# Changing an antibody interface against a Rieske protein

The target is a Rieske (2Fe-2S) protein from Actinomycetota.

Target sequence: MRVSIGSLDDVPADHCVAVADGAAVAVRVDDGVVAFPNRCLHVGGALAGGRVWDGGLTCPNHFWRYRLSDGSHLGGSGSLPSYPTEVTATGEVYVELPDPQRQLSMRERLLAHAREWERGGRG

Starting antibody Fv, with heavy (HC) and light (LC) chains each numbered sequentially: VH: EVQLVESGGGLVQPGGSLRLSCAASGFTLRYYPMHWVRQAPGKGLEWVAVVLLLFDYINYADSVKGRFTISADTSKNTAYLQMNSLRAEDTAVYYCSRGSLDPPWSLAYWGQGTLVTVSS VL: DIQMTQSPSSLSASVGDRVTITCRASQDIGDNLAWYQQKPGKAPKLLIYSADKLQSGVPSRFSGSRSGTDFTLTISSLQPEDFATYYCQQFDSSSRTLTFGQGTKVEIK

Folding the sequences together gives this model.
């Protein structure tokens, strides 16, 4: 799903900001944008407000650090997935996000059905 | 080369004050967690405090809250520990340490320590 | 608060012995544990971080492992320079504080 996150000029280079209603974070790198899920691998806290320096993103919660180029966790294993980005000729930025319906896990779908007696609802 | 040099230790009476300094070189202090860790004579290690200027973040061990203040000055690349209302149990060698970024809560670099003695 | 129980408090060993030191956490701390070596009159030296990762410049005879909340430092063949006191250190992610174990003194037999 392709989502506009505004102008390149509004994306900072020294910290990441929440975009797409908090689903992702974005930071400017040169004339492009790097985007990740707004969720730290440590305990799932928000990455928004994380500081960027020397090619890494530092989480504001417990200061775990991720390489901007590939999302790898510098202090251990695992990585943040990068979302594809596009900057248009006029400086508009787009981020490719997963379909919201695909974000539900099998467990989450089962729990949502258990909470509601109607088939159509999600909790 | 990363180097940390503590200073400011000495003999002080109970209720007195001291300010410890940790002069850092080989890195920019703003980006790294800076810790104080102490060791009473013949005893184990005790974490005291941390500052990370990148987030304006400070935290303390419960044993020193309200009496000690950690700070740092980027223009001097130096961290400080202001110790007030000192007690005999604060007698220790005080180490300055820099956290690793990867992970930030492992203490990879240490100074040589400075001795604080609180005695009548 | 997370309690760390380090054992033994001391041990005697000979050069060439395999030495094992343990720390037990009172709660699940994941891999948030480090091991340090300290010699008399010296600052501690980081040996192992993230439970099992060897710090740069540390000899490969040192290793760390985790089983649940039990953490082990192993020296596969003790050398004369390894007679020291060893500390584990945990990070409490909820309070954002550090705690050291009580220490294990490794002495020459």
């Amino acid at each position: 799903m392709r989502v506009s996150i505004g102008s390149l000029d509004d994306v900072p280079a020294d910290h990441c900001v929440a975009v797409a209603d908090g689903a992702a974070v974005a930071v400017r790198v040169d004339d492009g944008v790097v985007a990740f899920p707004n969720r730290c691998l440590h305990v799932g806290g928000a990455l928004a407000g994380g500081r960027v320096w020397d090619g890494g993103l530092t989480c504001p919660n417990h200061f775990w650090r991720y390489r901007l180029s590939d999302g790898s966790h510098l202090g251990g294993s695992g990585s943040l997935p990068s979302y594809p980005t596009e900057v248009t000729a006029t400086g508009e930025v787009y981020v490719e996000l997963p379909d919201p319906q695909r974000q539900l896990s099998m467990r989450e779908r089962l729990l949502a059905h258990a909470r509601e007696w109607e088939r159509g609802g999600r909790g | 080369e990363v180097q940390l040099v503590e200073s400011g230790g000495g003999l002080v009476q109970p209720g007195g004050s001291l300010r410890l300094s940790c002069a850092a070189s080989g890195f920019t202090l703003r980006y790294y967690p800076m810790h104080w860790v102490r060791q009473a004579p013949g005893k184990g290690l005790e974490w005291v405090a941390v500052v990370l200027l990148l987030f304006d973040y400070i935290n303390y061990a419960d044993s020193v809250k309200g009496r000690f203040t950690i700070s740092a000055d980027t223009s001097k690349n130096t961290a400080y520990l202001q110790m007030n209302s000192l007690r005999a149990e604060d007698t220790a060698v005080y180490y300055c340490s820099r956290g690793s970024l990867d992970p930030p809560w492992s203490l990879a670099y240490w100074g040589q320590g400075t001795l604080v003695t609180v005695s009548s | 608060d997370i309690q760390m129980t380090q054992s033994p408090s001391s041990l005697s060993a000979s050069v060439g012995d395999r030495v094992t030191i343990t720390c037990r956490a009172s709660q699940d701390i994941g891999d948030n544990l480090a091991w340090y070596q300290q010699k008399p009159g010296k600052a501690p030296k980081l040996l192992i971080y993230s439970a099992d990762k060897l710090q740069s410049g540390v000899p490969s005879r040192f290793s760390g492992s985790r089983s649940g909340t039990d953490f082990t430092l192993t020296i596969s063949s003790l050398q004369p320079e390894d007679f020291a006191t060893y500390y584990c250190q945990q990070f409490d992610s909820s309070s954002r504080t550090l705690t050291f174990g009580q220490g294990t003194k490794v002495e020459i037999k």

All structures and binding outcomes here are computational predictions, and none has been measured.

## Round 1: LC R96N

LC R96N, in CDR-L3, is predicted to improve binding. The arginine hydrogen-bonds to the backbone of target N61 and rests against target H62, whereas asparagine only grazes these loop residues. Meanwhile, HC D102 forms a salt bridge with target R65, and HC P103 replaces it against target G75. The benefit may come from this resettling of CDR-H3. The variant becomes the current lead.

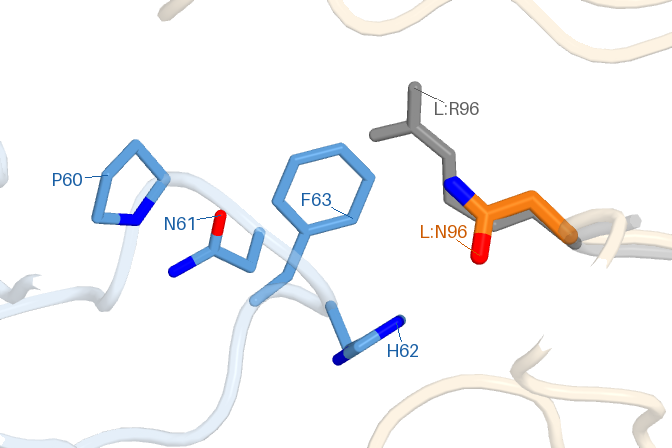
LC R96N beside target P60, N61, H62 and F63, with the old side chain gray, the new one orange and target residues blue. In every panel, a dashed line is a polar contact in that particular model; the text counts only contacts that most of the models share.

## Round 2: HC P104I and LC N96I

With HC P104I in CDR-H3 and LC N96I, predicted affinity is much lower. HC I104 keeps the proline's contact with target F63 but loses target W64, while LC I96 packs against target H62 and F63. HC W105 loses both its hydrogen bond to the target H62 backbone and its packing on F63, and LC F91 leaves H62. Either branched side chain could be disturbing these neighbors. Neither is kept.

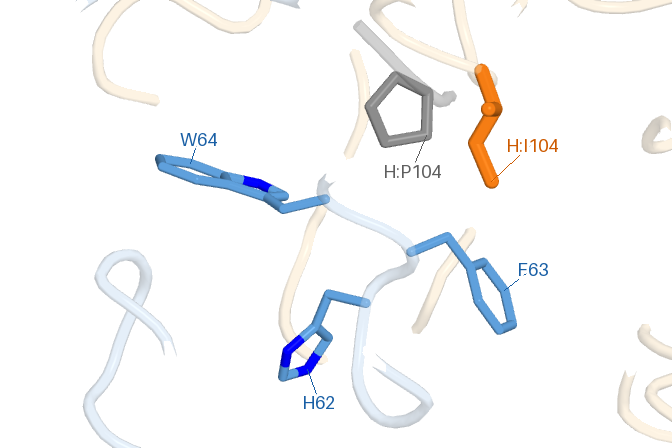
HC P104I with target H62, F63 and W64.

## Round 3: HC Y31H

HC Y31H, in CDR-H1, is predicted to impair binding. Histidine lies against target W53 as tyrosine does, but the HC D102 salt bridge and the HC P103 contact with target G75 disappear. The smaller ring may support this arrangement less well in the present loop. The current lead keeps its tyrosine.

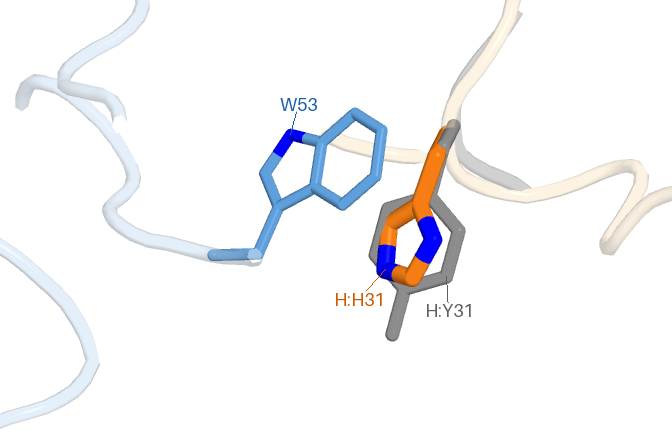
HC Y31H next to target W53.

## Round 4: HC F55L and HC Y57H

Combining HC F55L and HC Y57H in CDR-H2 makes predicted affinity far lower. In the current lead, HC F55 spreads across target G50, R51, T58, P60 and F63, and HC Y57 also leans on F63. The variant cannot be placed reliably, so its contacts are unknown. Lost aromatic surface is a plausible cause, though the two changes cannot be separated. Both are dropped.

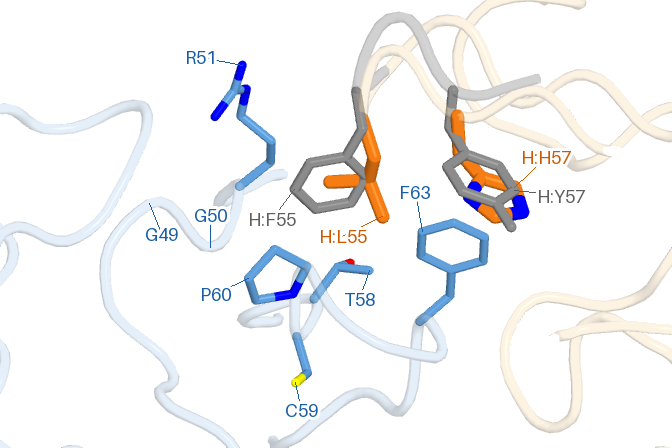
HC F55L and HC Y57H, overlaid on the earlier design's pose, with target G49, G50, R51, T58, C59, P60 and F63.

## Round 5: HC F55Y and HC D102L

HC F55Y together with HC D102L is predicted to impair binding severely. Tyrosine retains the phenylalanine's contacts, adds target C59 and hydrogen-bonds to the backbone of target R51 and T58. Leucine packs on target L74 and G75 but cannot form the aspartate's salt bridge. Burying a hydroxyl or losing the charge pair might outweigh the new contacts. The current lead stands.

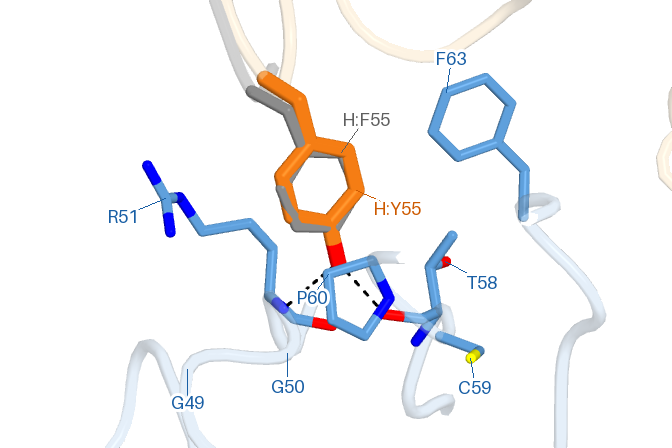
HC F55Y among target G49, G50, R51, T58, C59, P60 and F63.

## Round 6: LC N32Y

LC N32Y, in CDR-L1, leaves predicted affinity about the same. Asparagine hardly reaches target H42 and W64, while the larger tyrosine packs against both. HC L101 also meets target R65. The added contact brings no clear benefit, and the change is not carried forward.

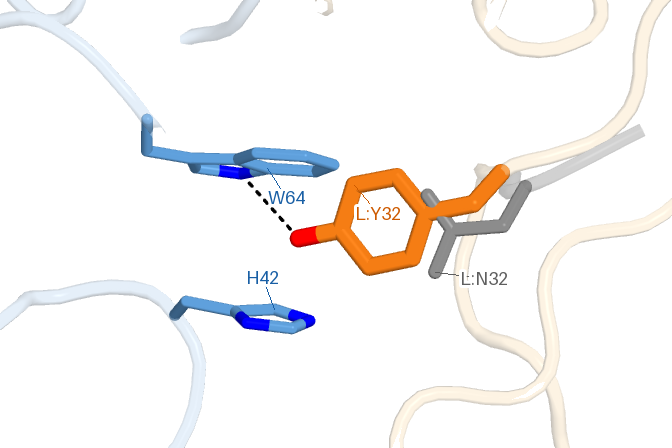
LC N32Y with target H42 and W64.

## Round 7: HC L52E and HC F55L

Predicted affinity is far lower with HC L52E and HC F55L, both in CDR-H2. The original residues each touch target F63, and the variant has no dependable modelled placement. Glutamate would put a charge beside that nonpolar ring, while leucine at HC 55 offers less flat surface than phenylalanine. Either could be responsible, and both are discarded.

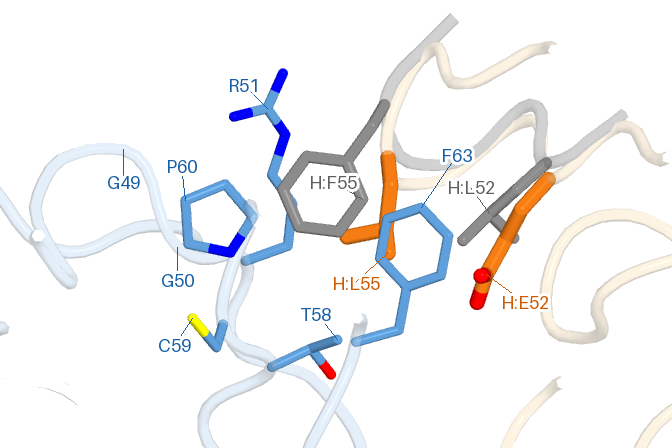
HC F55L and HC L52E, overlaid on the earlier design's pose, with target G49, G50, R51, T58, C59, P60 and F63.

## Round 8: HC Y31W and LC N96Q

The pair HC Y31W and LC N96Q is predicted to impair binding greatly. Each enlarges a side chain, one resting on target W53 and the other skimming target N61 and H62. Crowding is possible, but the variant's position is too uncertain for contacts to explain the result. The current lead is unchanged.

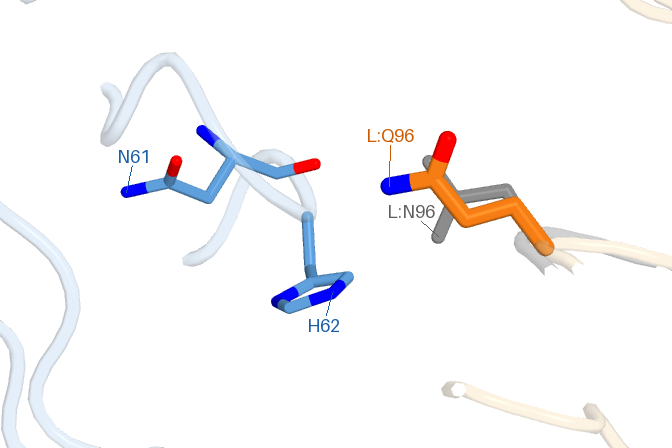
LC N96Q, overlaid on the earlier design's pose, near target N61 and H62.

## Round 9: HC F55W

For HC F55W alone, predicted affinity is much lower. Tryptophan still touches target R51, T58 and F63 but loses G50 and P60. HC Y32 comes off target W53, and HC L54 stops packing on target R51. New contacts, including a salt bridge from HC D56 to target R51, do not compensate. The larger ring probably fits this patch poorly and shifts its neighbors, so phenylalanine stays.

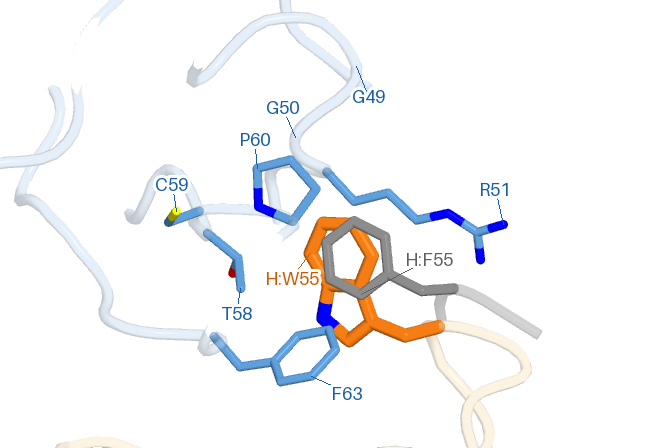
HC F55W against target G49, G50, R51, T58, C59, P60 and F63.

## Round 10: LC F91Y

LC F91Y, in CDR-L3, is predicted to impair binding sharply. Phenylalanine packs against target H62, but tyrosine makes only glancing contact. HC P103 and HC P104 also lose target G75 and W64, respectively, although LC S50 gains a hydrogen bond to the G75 backbone. There may be no room for the added hydroxyl in the original arrangement. The change is set aside.

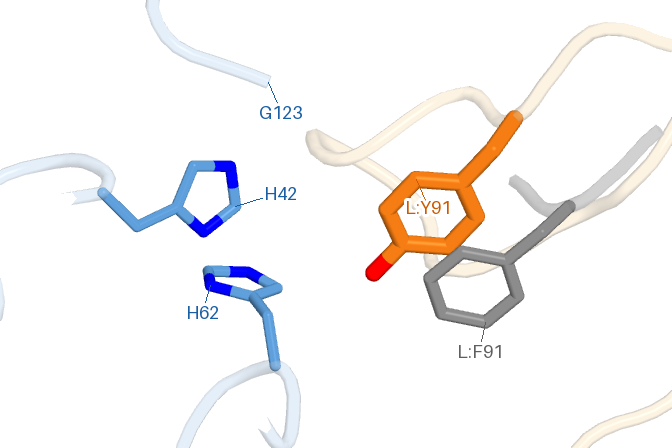
LC F91Y with target H42, H62 and G123.

## Round 11: HC Y32R

Making HC Y32R in CDR-H1 gives far lower predicted affinity. Tyrosine packs on target W53, which arginine scarcely touches, and the HC D102 salt bridge is lost. Arginine can stack on tryptophan, but here the flexible, charged side chain seems a poor substitute for a ring. Tyrosine is retained.

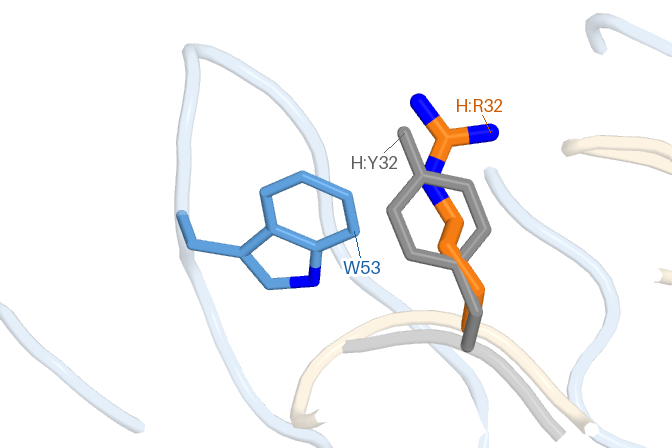
HC Y32R beside target W53.

## Round 12: HC P103N

HC P103N, in CDR-H3, has little effect on predicted affinity. The proline's contact with target G75 gives way to an asparagine contact with target W64. HC L101 gains target R65 as HC D102 loses its salt bridge, suggesting that the bridge is not indispensable and cannot alone explain earlier losses. The current lead keeps proline.

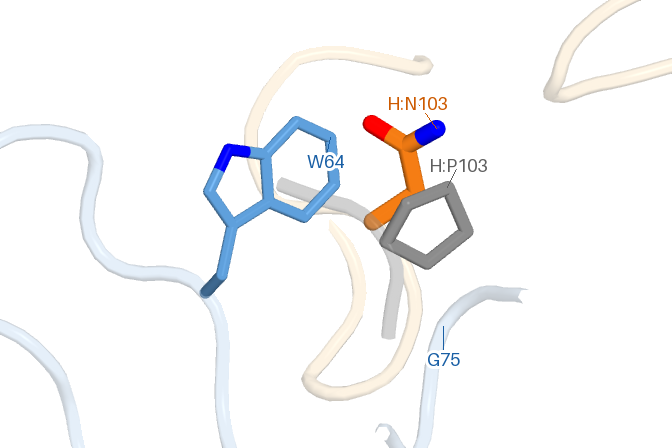
HC P103N with target W64 and G75.

## Round 13: HC L54V and LC S93D

With HC L54V in CDR-H2 and LC S93D in CDR-L3, predicted affinity is lower. Both positions keep their packing and backbone hydrogen bonds, to target R51 and H62 respectively. Valine adds target W53, and aspartate packs against and hydrogen-bonds to target H42. However, HC Y32 loses target W53, HC P103 loses target G75, and the HC D102 salt bridge breaks. The local gains may cost a better overall fit, and neither change is kept.

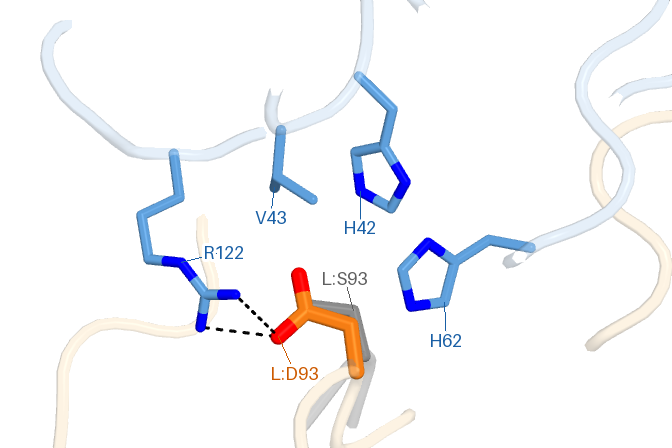
LC S93D with target H42, V43, H62 and R122.

## Round 14: HC Y31H and HC P33L

HC Y31H and HC P33L, both in CDR-H1, are together predicted to improve binding. Histidine keeps the tyrosine's packing on target W53 and adds a hydrogen bond to it. Leucine reaches target F63, where proline has no steady target contact, and HC L101 gains target R65.

Since HC Y31H alone lowers predicted affinity in round 3, HC P33L makes the difference. It probably adds nonpolar packing and may let the loop position histidine better. Whether leucine would do as well alongside HC Y31 is untested. Both changes enter the current lead.

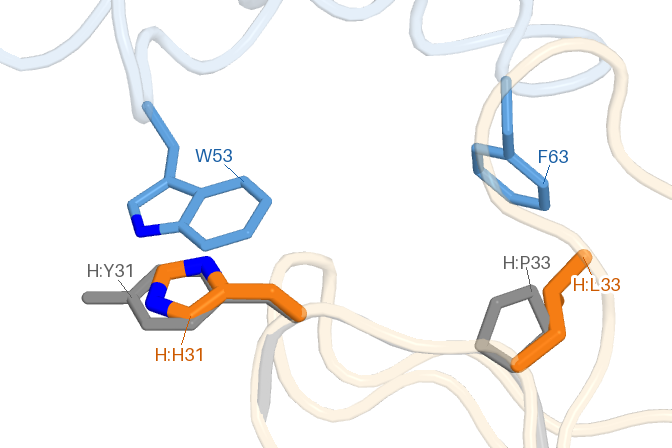
HC Y31H and HC P33L with target W53 and F63.

## The resulting design

The best design overall carries LC R96N, HC Y31H and HC P33L, and its predicted affinity is far higher than that of the starting antibody. Its interface is modelled with confidence, and LC N96 now hydrogen-bonds to the backbone of target N61.

Final sequence: VH: EVQLVESGGGLVQPGGSLRLSCAASGFTLRHYLMHWVRQAPGKGLEWVAVVLLLFDYINYADSVKGRFTISADTSKNTAYLQMNSLRAEDTAVYYCSRGSLDPPWSLAYWGQGTLVTVSS VL: DIQMTQSPSSLSASVGDRVTITCRASQDIGDNLAWYQQKPGKAPKLLIYSADKLQSGVPSRFSGSRSGTDFTLTISSLQPEDFATYYCQQFDSSSNTLTFGQGTKVEIK

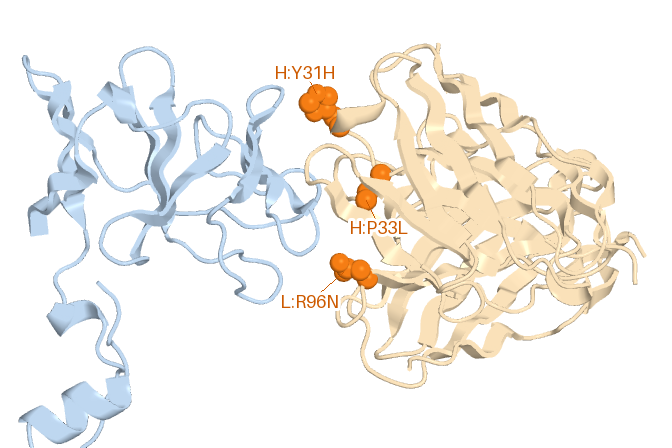
The whole final complex, with the target pale blue, the binder pale orange and side chains that differ from the start as orange spheres.

## What this target wants from a binder

The predictions favor nonpolar and aromatic packing around target F63, supplied by HC L33, L52, F55, Y57 and W105. Phenylalanine is preferred at HC 55, where it also covers target G50, R51, T58 and P60. Target W53 is best served by tyrosine at HC 32, with histidine at HC 31 favored only in the company of HC L33.

Around target N61 and H62, the preferred set is phenylalanine at LC 91, a small polar asparagine at LC 96, and the hydrogen bonds from LC S93 and HC W105. HC L54 supplies a backbone hydrogen bond to target R51. HC D102 pairs with target R65, though that bridge appears replaceable, and LC 32 and HC 103 tolerate the alternatives tried.

The predictions argue against tryptophan at HC 55, tyrosine at LC 91 and arginine at HC 32. Leucine or tyrosine at HC 55 and glutamate at HC 52 also look risky, but appear only in paired changes. Extra contacts alone are a poor guide, because the favored designs also preserve the packing around target W53, H62 and F63.